The target is a DUF86 domain-containing protein from Actinomycetota, and the sequence used here may represent just one domain of it.

Target sequence: MTRSRVDERLLFLAATLAEMADLCARGRAVYDSDIAVARACQFGVIRLAADLERLGDDWLSAHPEVPLRLIKGMRNRIAHNYWLVDDDIVWSVVETHAPELHRQLSPEIEAARQRLDGGTTATP

The binder is a nanobody (VHH) that starts as: QLQLVESGGGLVQAGGSMRLSCAASGTVTLYLAGWHRQAPGKQRELVAKIKGDKTDYDDSVKGRFTISRDNTKNTVYLQMNSLKVEDTAVYYCAAIIKADLYGDYWGQGTQVTVSS

In silico complex, binder last:
């Protein structure tokens, strides 16, 4: 996979993480009372799993700190075993795991953004 | 690996009662447990689940079924009262344990048959 394609996929991941941060800011009480917010959080988990998978095995192997087993496990519950979806576990992804991942990847995301924005900038 | 062992199924007359048990092997702590059922030709559906003191029931069983747990035996129960023919199904226990919040565990199922 080319550097440019990895950088583009990192920006998709960053957008997903930013959307989940907006959902986190709504608070757990809103999550509990508004089914639309709860569903948006669940969809955020699905998107997060997909975004991480699209970065590819080489990237994932270089980032063992990514809680991939947790995120994929939650995606699989939401998609295939909805009976076992637990709001406390979903909210922990929204409140704890996604923000921590965003913070850990922030330097790499910023570098990817600079490369894509300035990739055609002449700097001899 | 954790195993869930179900017991208590069988044949019962409509209007009767039956109690299902689901025992978790080993020294695990249950985080969430539930009972599901699958009637012939139908999709598996949640019947009841329990997490701590909180219980949830499918509308079709509210007031008739009670889920409970015995933490000293690491066992989850489903008390089924006022049974109807439409309750006939294979009943499955499922659980999440505190030691592995990402793993799902299922029992093998027990047949409940309600005769008219």
């Amino acid at each position: 996979m080319t550097r440019s394609r990895v950088d583009e996929r990192l920006l998709f991941l960053a957008a997903t993480l930013a959307e989940m941060a907006d959902l986190c800011a709504r608070g757990r009480a809103v999550y509990d009372s508004d089914i639309a917010v709860a569903r948006a959080c669940q969809f955020g988990v699905i998107r997060l799993a997909a975004d991480l998978e699209r970065l590819g095995d080489d990237w994932l192997s270089a980032h063992p700190e990514v809680p991939l087993r947790l995120i994929k496990g939650m995606r699989n519950r939401i998609a295939h075993n909805y009976w076992l979806v637990d709001d406390d576990i979903v909210w922990s992804v929204v409140e704890t795991h996604a923000p921590e991942l965003h913070r850990q990847l922030s330097p790499e995301i910023e570098a990817a953004r600079q490369r894509l924005d300035g990739g055609t900038t002449a700097t001899p | 690996q954790l195993q869930l062992v179900e017991s208590g199924g069988g044949l019962v007359q409509a209007g009767g009662s039956m109690r299902l048990s689901c025992a978790a092997s080993g020294t695990v702590t249950l985080y969430l447990a539930g009972w599901h059922r699958q009637a012939p030709g139908k999709q598996r559906e949640l019947v009841a689940k329990i997490k701590g003191d909180k219980t949830d029931y499918d509308d079709s069983v509210k007031g008739r079924f009670t889920i409970s747990r015995d933490n000293t035996k690491n066992t989850v129960y489903l008390q089924m009262n006022s049974l109807k023919v439409e309750d006939t199904a294979v009943y499955y226990c499922a659980a999440i344990i505190k030691a592995d919040l990402y793993g799902d565990y299922w029992g093998q199922g027990t047949q409940v048959t309600v005769s008219s």

The site on the target combines helical residues (R69, L70, G73, M74, R77, W83, L84, D88, I89, S92, V93 and H97) with loop residues (N81, V85 and D86). Numbering is sequential along each chain and follows no antibody scheme. All structures and changes in binding are computed predictions, not measurements. Each step makes substitutions in the parent, meaning the best nanobody so far.

Problem: Step 1 makes Y31F in CDR1, with L101V and D104E in CDR3. How does this compare with the starting design?

Solution: It comes out behind in the prediction. In the parent, Y31 hydrogen-bonds to target D86, L101 rests against target I89, and D104 forms a salt bridge with target R77. Phenylalanine lacks the hydroxyl, valine is shorter, and glutamate carries its charge farther out. The variant has no reliable modelled placement, so which change matters is unclear. The parent stays.

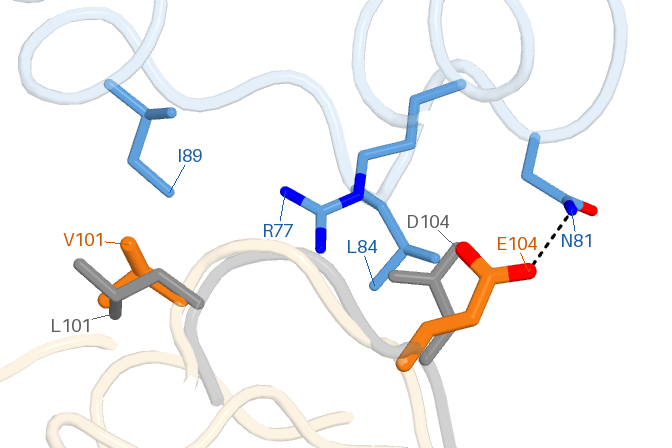
Binder substitutions D104E and L101V beside target R77, N81, L84 and I89, with old side chains gray, new ones orange and target residues blue. In every panel, a dashed line is a polar contact in that particular model; the text follows the consensus of the predictions, so the two can differ.

Problem: What happens when step 2 shortens two CDR3 side chains through I96A and L101V?

Solution: The variant falls far behind in the prediction and is dropped. The parent's I96 lies against target R77, while L101 touches target I89 and makes a backbone hydrogen bond to R77. Trimming both may leave too little nonpolar surface against the target, although the new complex is too uncertain to confirm this.

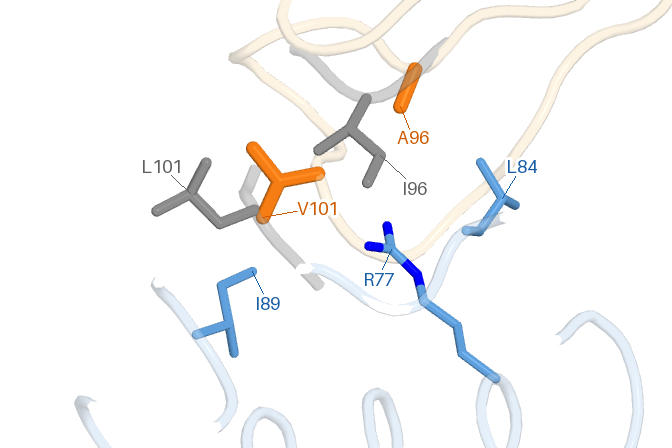
Binder substitutions L101V and I96A, with target R77, L84 and I89.

Problem: Step 3 introduces Y102F and D104Q in CDR3. How does the pair fare?

Solution: This pair comes out ahead in the prediction, and both substitutions are carried forward. Y102 touches target R69 and L70, whereas F102 settles among target L70, M74, I89 and V93. Losing the hydroxyl plausibly lets the ring enter this hydrophobic patch without burying a polar group. Q104 replaces the salt bridge to target R77 with a hydrogen bond and still touches target L84. Neither substitution can be credited alone.

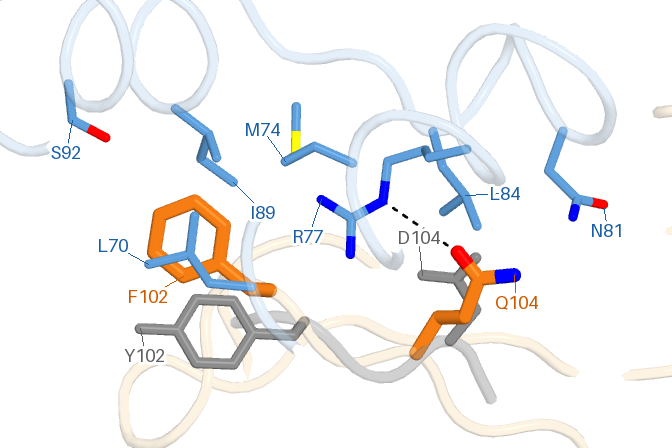
Binder substitutions Y102F and D104Q, with target L70, M74, R77, L84 and I89 among the residues drawn.

Problem: What do F102Y and G103H, neighbors in CDR3, do in step 4?

Solution: They put the design far behind in the prediction, and the parent stays. The restored tyrosine leaves the hydrophobic patch and only grazes target R69 and R77. G103's backbone hydrogen bond to target R77 disappears, and histidine finds no lasting partner. The whole nanobody shifts: framework H36 and L46 lose target W83, and H36 meets target N81 and L84 instead. The hydroxyl, the histidine's bulk or both may displace the loop.

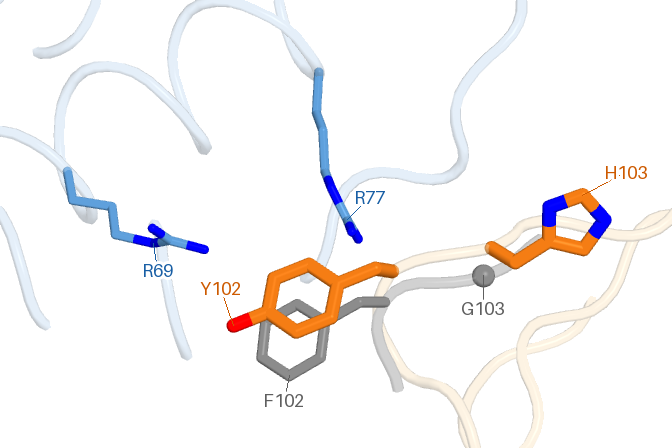
Binder substitutions F102Y and G103H near target R69 and R77, with the old binder laid onto the new pose.

Problem: Step 5 changes all three CDRs with Y31M, K51A and D100N. What is the result?

Solution: The prediction leaves it far behind the parent, which is kept. Y31 hydrogen-bonds to target D86, K51 forms salt bridges with target D86 and D88, and D100 pairs with target R69. The substitutions remove the hydroxyl and both charges. No dependable complex emerges, so lost polar pairing is a likely explanation that cannot be pinned on one position.

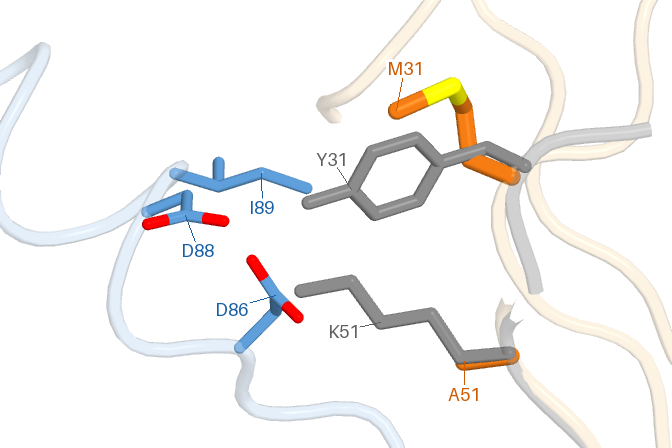
Binder substitutions Y31M and K51A near target D86, D88 and I89, with the variant laid onto the parent's pose.

Problem: How does step 6 turn out, with G34V in CDR1 and I96V and D100S in CDR3?

Solution: It ends up behind in the prediction and is not kept. V34 reaches target W83 and L84, where glycine only skims W83. However, V96 loosens isoleucine's contacts with target R77, L84 and I89, and S100 gives up the salt bridge to target R69. These losses may outweigh the added packing.

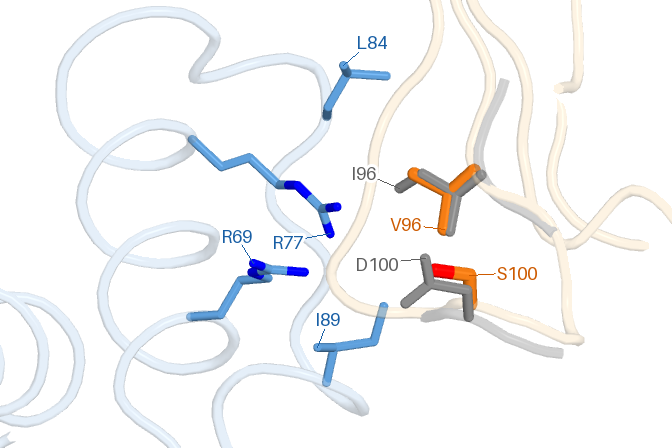
Binder substitutions I96V and D100S, with target R69, R77, L84 and I89.

Problem: Step 7 places D100W and F102S in CDR3. Where does that leave the design?

Solution: It lands far behind in the prediction, so the parent stands. Tryptophan cannot reproduce D100's charge pairing with target R69, and small, polar serine is a poor match for the target L70, M74, I89 and V93 around F102. Either could be costly, but the variant's contacts cannot be read with confidence.

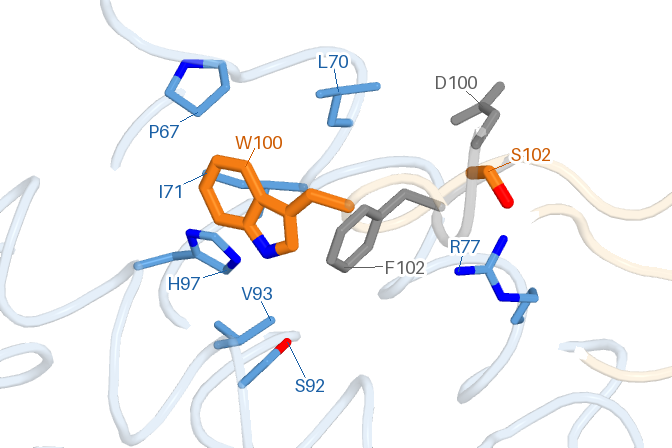
Binder substitutions F102S and D100W, with target residues including L70, R77, V93 and H97.

Problem: What follows in step 8 from G34A in CDR1, with I96V and F102H in CDR3?

Solution: This variant comes out far behind in the prediction and is set aside. Alanine adds a methyl group where glycine brushes target W83, and valine shortens a side chain lying on target R77, L84 and I89. Histidine keeps a ring at binder position 102, but its polarity may suit the hydrophobic patch poorly. The binding arrangement is uncertain, and the three effects remain entangled.

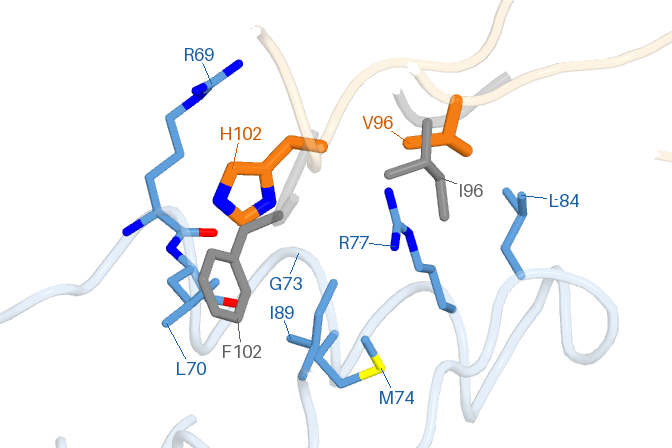
Binder substitutions F102H and I96V, with target residues including L70, M74, R77, L84 and I89.

Problem: Step 9 makes a single CDR3 substitution, D100G. What is its effect?

Solution: On its own it sends the design far behind in the prediction, and D100 is retained. Glycine removes the carboxylate that pairs with target R69 and also makes the backbone more flexible. The variant cannot be placed reliably, but the result suggests that this salt bridge helps anchor CDR3.

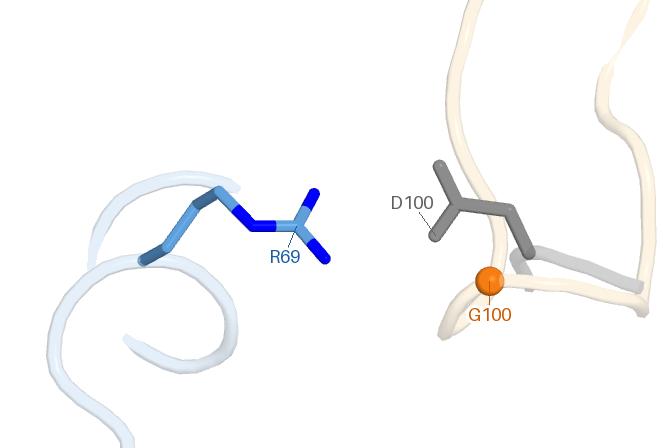
Binder substitution D100G beside target R69, with the variant laid onto the parent's pose.

Problem: How does L101V in CDR3 behave by itself in step 10?

Solution: It comes out about level in the prediction, and the parent keeps leucine. Valine preserves both the contact with target I89 and the backbone hydrogen bond to target R77, which needs no particular side chain. This hints that the accompanying substitutions explain steps 1 and 2, notably I96A in step 2, though those steps have a different parent.

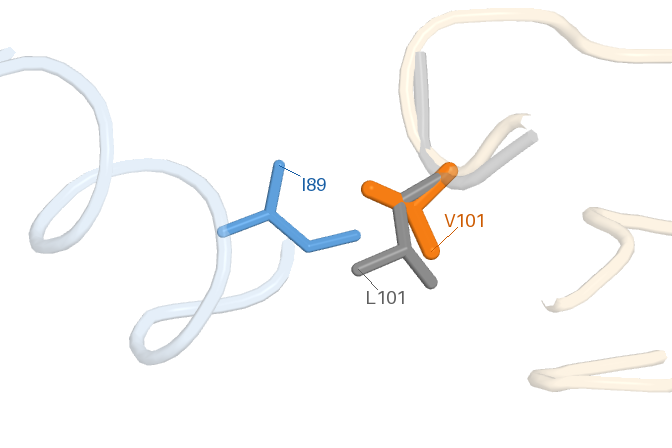
Binder substitution L101V beside target I89.

Problem: Step 11 combines K51R in CDR2 with D100F in CDR3. How do they compare with the parent?

Solution: Together they finish far behind in the prediction, and neither is adopted. Arginine keeps the positive charge that K51 offers target D86 and D88, though in a bulkier form. Phenylalanine removes the charge facing target R69, which could be enough given step 9. Without a trustworthy complex or a separate test, arginine's effect stays unknown.

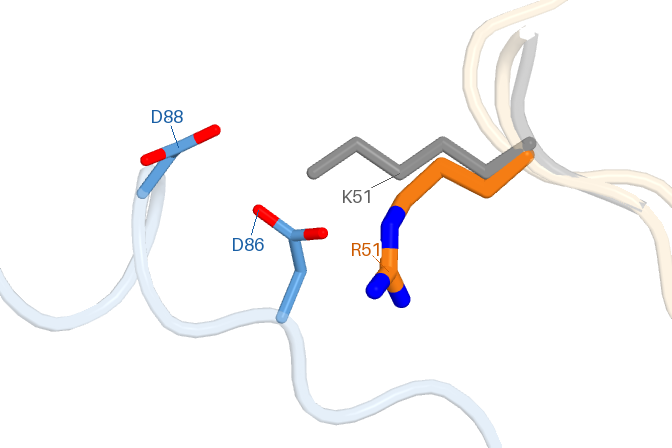
Binder substitution K51R near target D86 and D88, with the variant laid onto the parent's pose.

Problem: What comes of Y31M in CDR1 and G103E in CDR3 in step 12?

Solution: The prediction puts the pair far behind, leaving the parent in place. Y31 lies against target D86 and I89 and hydrogen-bonds to D86, but methionine has neither its ring nor its hydroxyl. Glutamate may crowd the spot where G103's backbone bonds to target R77. Both explanations are tentative because the variant's placement is unresolved.

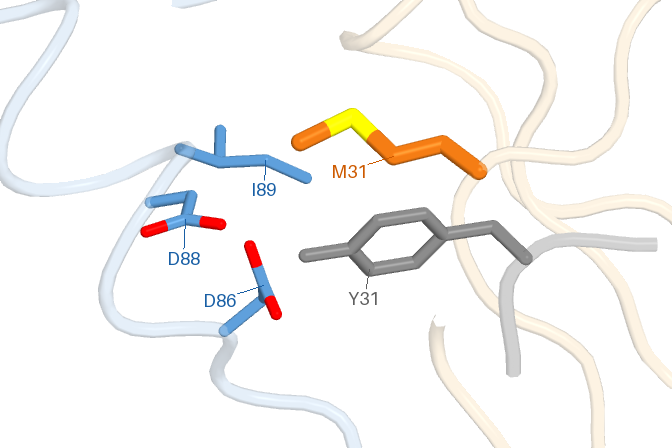
Binder substitution Y31M, with target D86, D88 and I89.

Problem: Step 13 pairs L32V in CDR1 with G103Q in CDR3. How does it do?

Solution: It too trails far behind in the prediction and is discarded. In this parent, L32 only brushes target W83 and L84, while G103 makes its backbone bond to target R77. Histidine, glutamate and glutamine at binder position 103 now all accompany large losses, suggesting limited room. None is tested alone, however, and this variant gives no clear contacts to check.

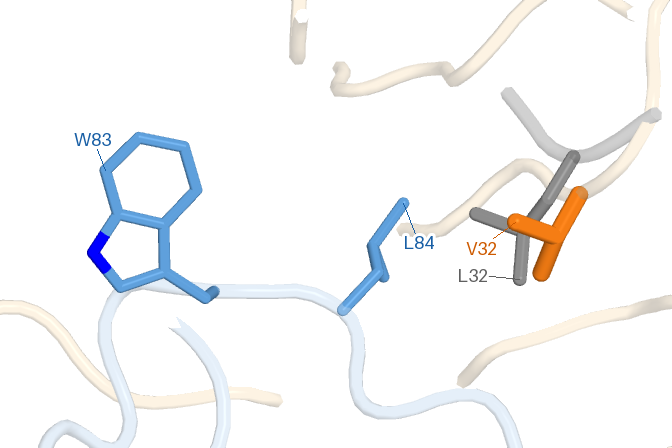
Binder substitution L32V, with target W83 and L84.

Problem: What happens in step 14, when CDR3 receives I97V, G103A and Q104D?

Solution: The design moves ahead in the prediction, and all three substitutions pass to the new parent. D104 restores the salt bridge to target R77 in place of glutamine's hydrogen bond and keeps touching target L84. A103 loses glycine's backbone bond and only skims target R69 and R77, so that bond appears dispensable. Binder position 97 has no persistent target contact before or after. Charge pairing is a plausible source of the gain, but it is not isolated.

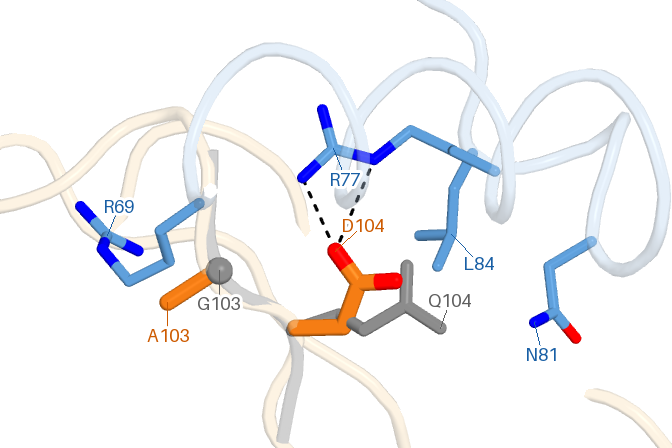
Binder substitutions Q104D and G103A, with target R69, R77, N81 and L84.

Problem: Step 15 makes K51D in CDR2. What does the prediction say?

Solution: The variant comes out far behind, and lysine stays. K51 lies against target D86 and forms salt bridges with both D86 and D88. Aspartate loses those bridges and brings its own negative charge close to D86. Exchanging attraction for repulsion most likely explains the loss.

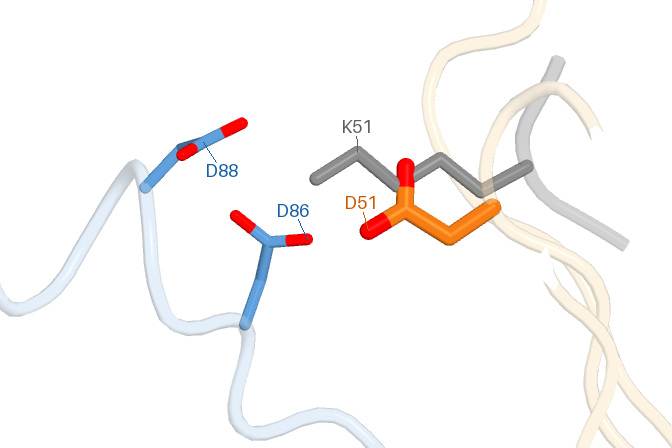
Binder substitution K51D, with target D86 and D88.

Problem: How does L32W in CDR1 fare in step 16?

Solution: Tryptophan falls behind in the prediction, so leucine remains. L32 lightly touches target W83, L84 and D86, whereas W32 sits firmly on L84. Elsewhere, binder K49 loses its hydrogen bond to the backbone of target W83, and binder W106 loses contact with target N81. The large ring may gain its contact by disturbing others.

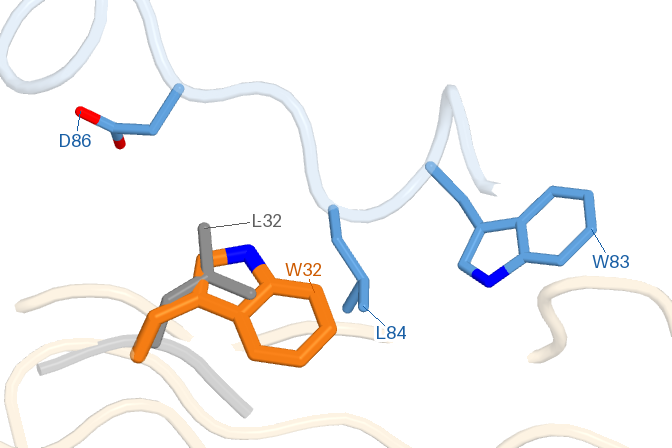
Binder substitution L32W, with target W83, L84 and D86.

Problem: Step 17 makes G34I in CDR1. How does it compare with the parent?

Solution: Isoleucine comes out ahead in the prediction and is kept. Glycine scarcely reaches target W83, but I34 presses against both W83 and L84, probably filling space beside these nonpolar side chains. Binder L32 gains contact with target D86 and binder A94 with target L84, although binder W106 loses target W83. Valine makes similar contacts in step 6, where its companion substitutions may mask a benefit.

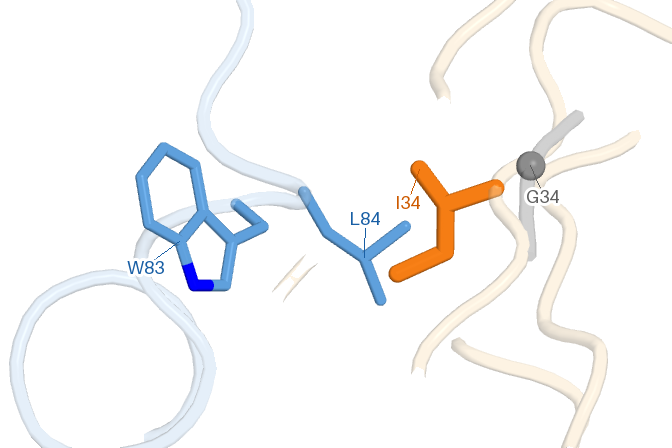
Binder substitution G34I, with target W83 and L84.

The best design overall is the one from step 17, which differs from the start by G34I, I97V, Y102F and G103A, with position 104 back at aspartate. It comes out far ahead of the start in the prediction, and its interface is modelled with confidence.

Final sequence: QLQLVESGGGLVQAGGSMRLSCAASGTVTLYLAIWHRQAPGKQRELVAKIKGDKTDYDDSVKGRFTISRDNTKNTVYLQMNSLKVEDTAVYYCAAIVKADLFADYWGQGTQVTVSS

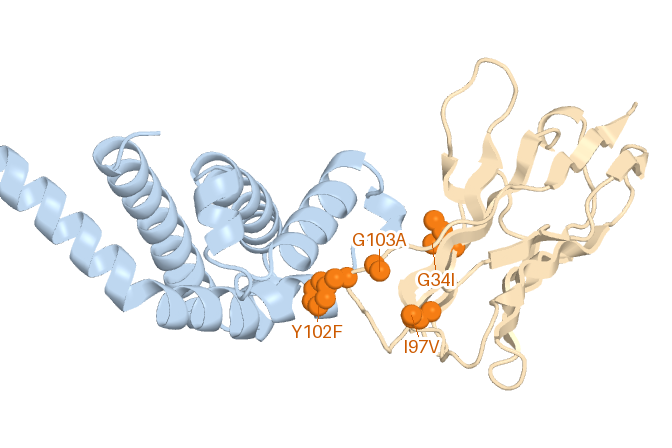
The whole final complex, with the target pale blue, the binder pale orange and side chains that differ from the start as orange spheres.

Against this target, the predictions favor a binder that matches its charges: lysine at 51 for target D86 and D88, aspartate at 100 for target R69, and aspartate at 104 for target R77. Single substitutions support the first two, while position 104 also accommodates glutamine. Binder Y31 adds a hydrogen bond to target D86.

They also favor close hydrophobic packing, with isoleucine at 34 on target W83 and L84, isoleucine at 96 on target R77, L84 and I89, and phenylalanine at 102 among target L70, M74, I89, V93 and H97. Leucine and valine serve about equally at binder position 101.

The clearest things to avoid in the binder are a negative charge at 51, loss of the aspartate at 100 and tryptophan at 32. On the weaker evidence of combined substitutions, the predictions also disfavor replacing Y31, shortening I96, making position 102 more polar or putting a large side chain at 103.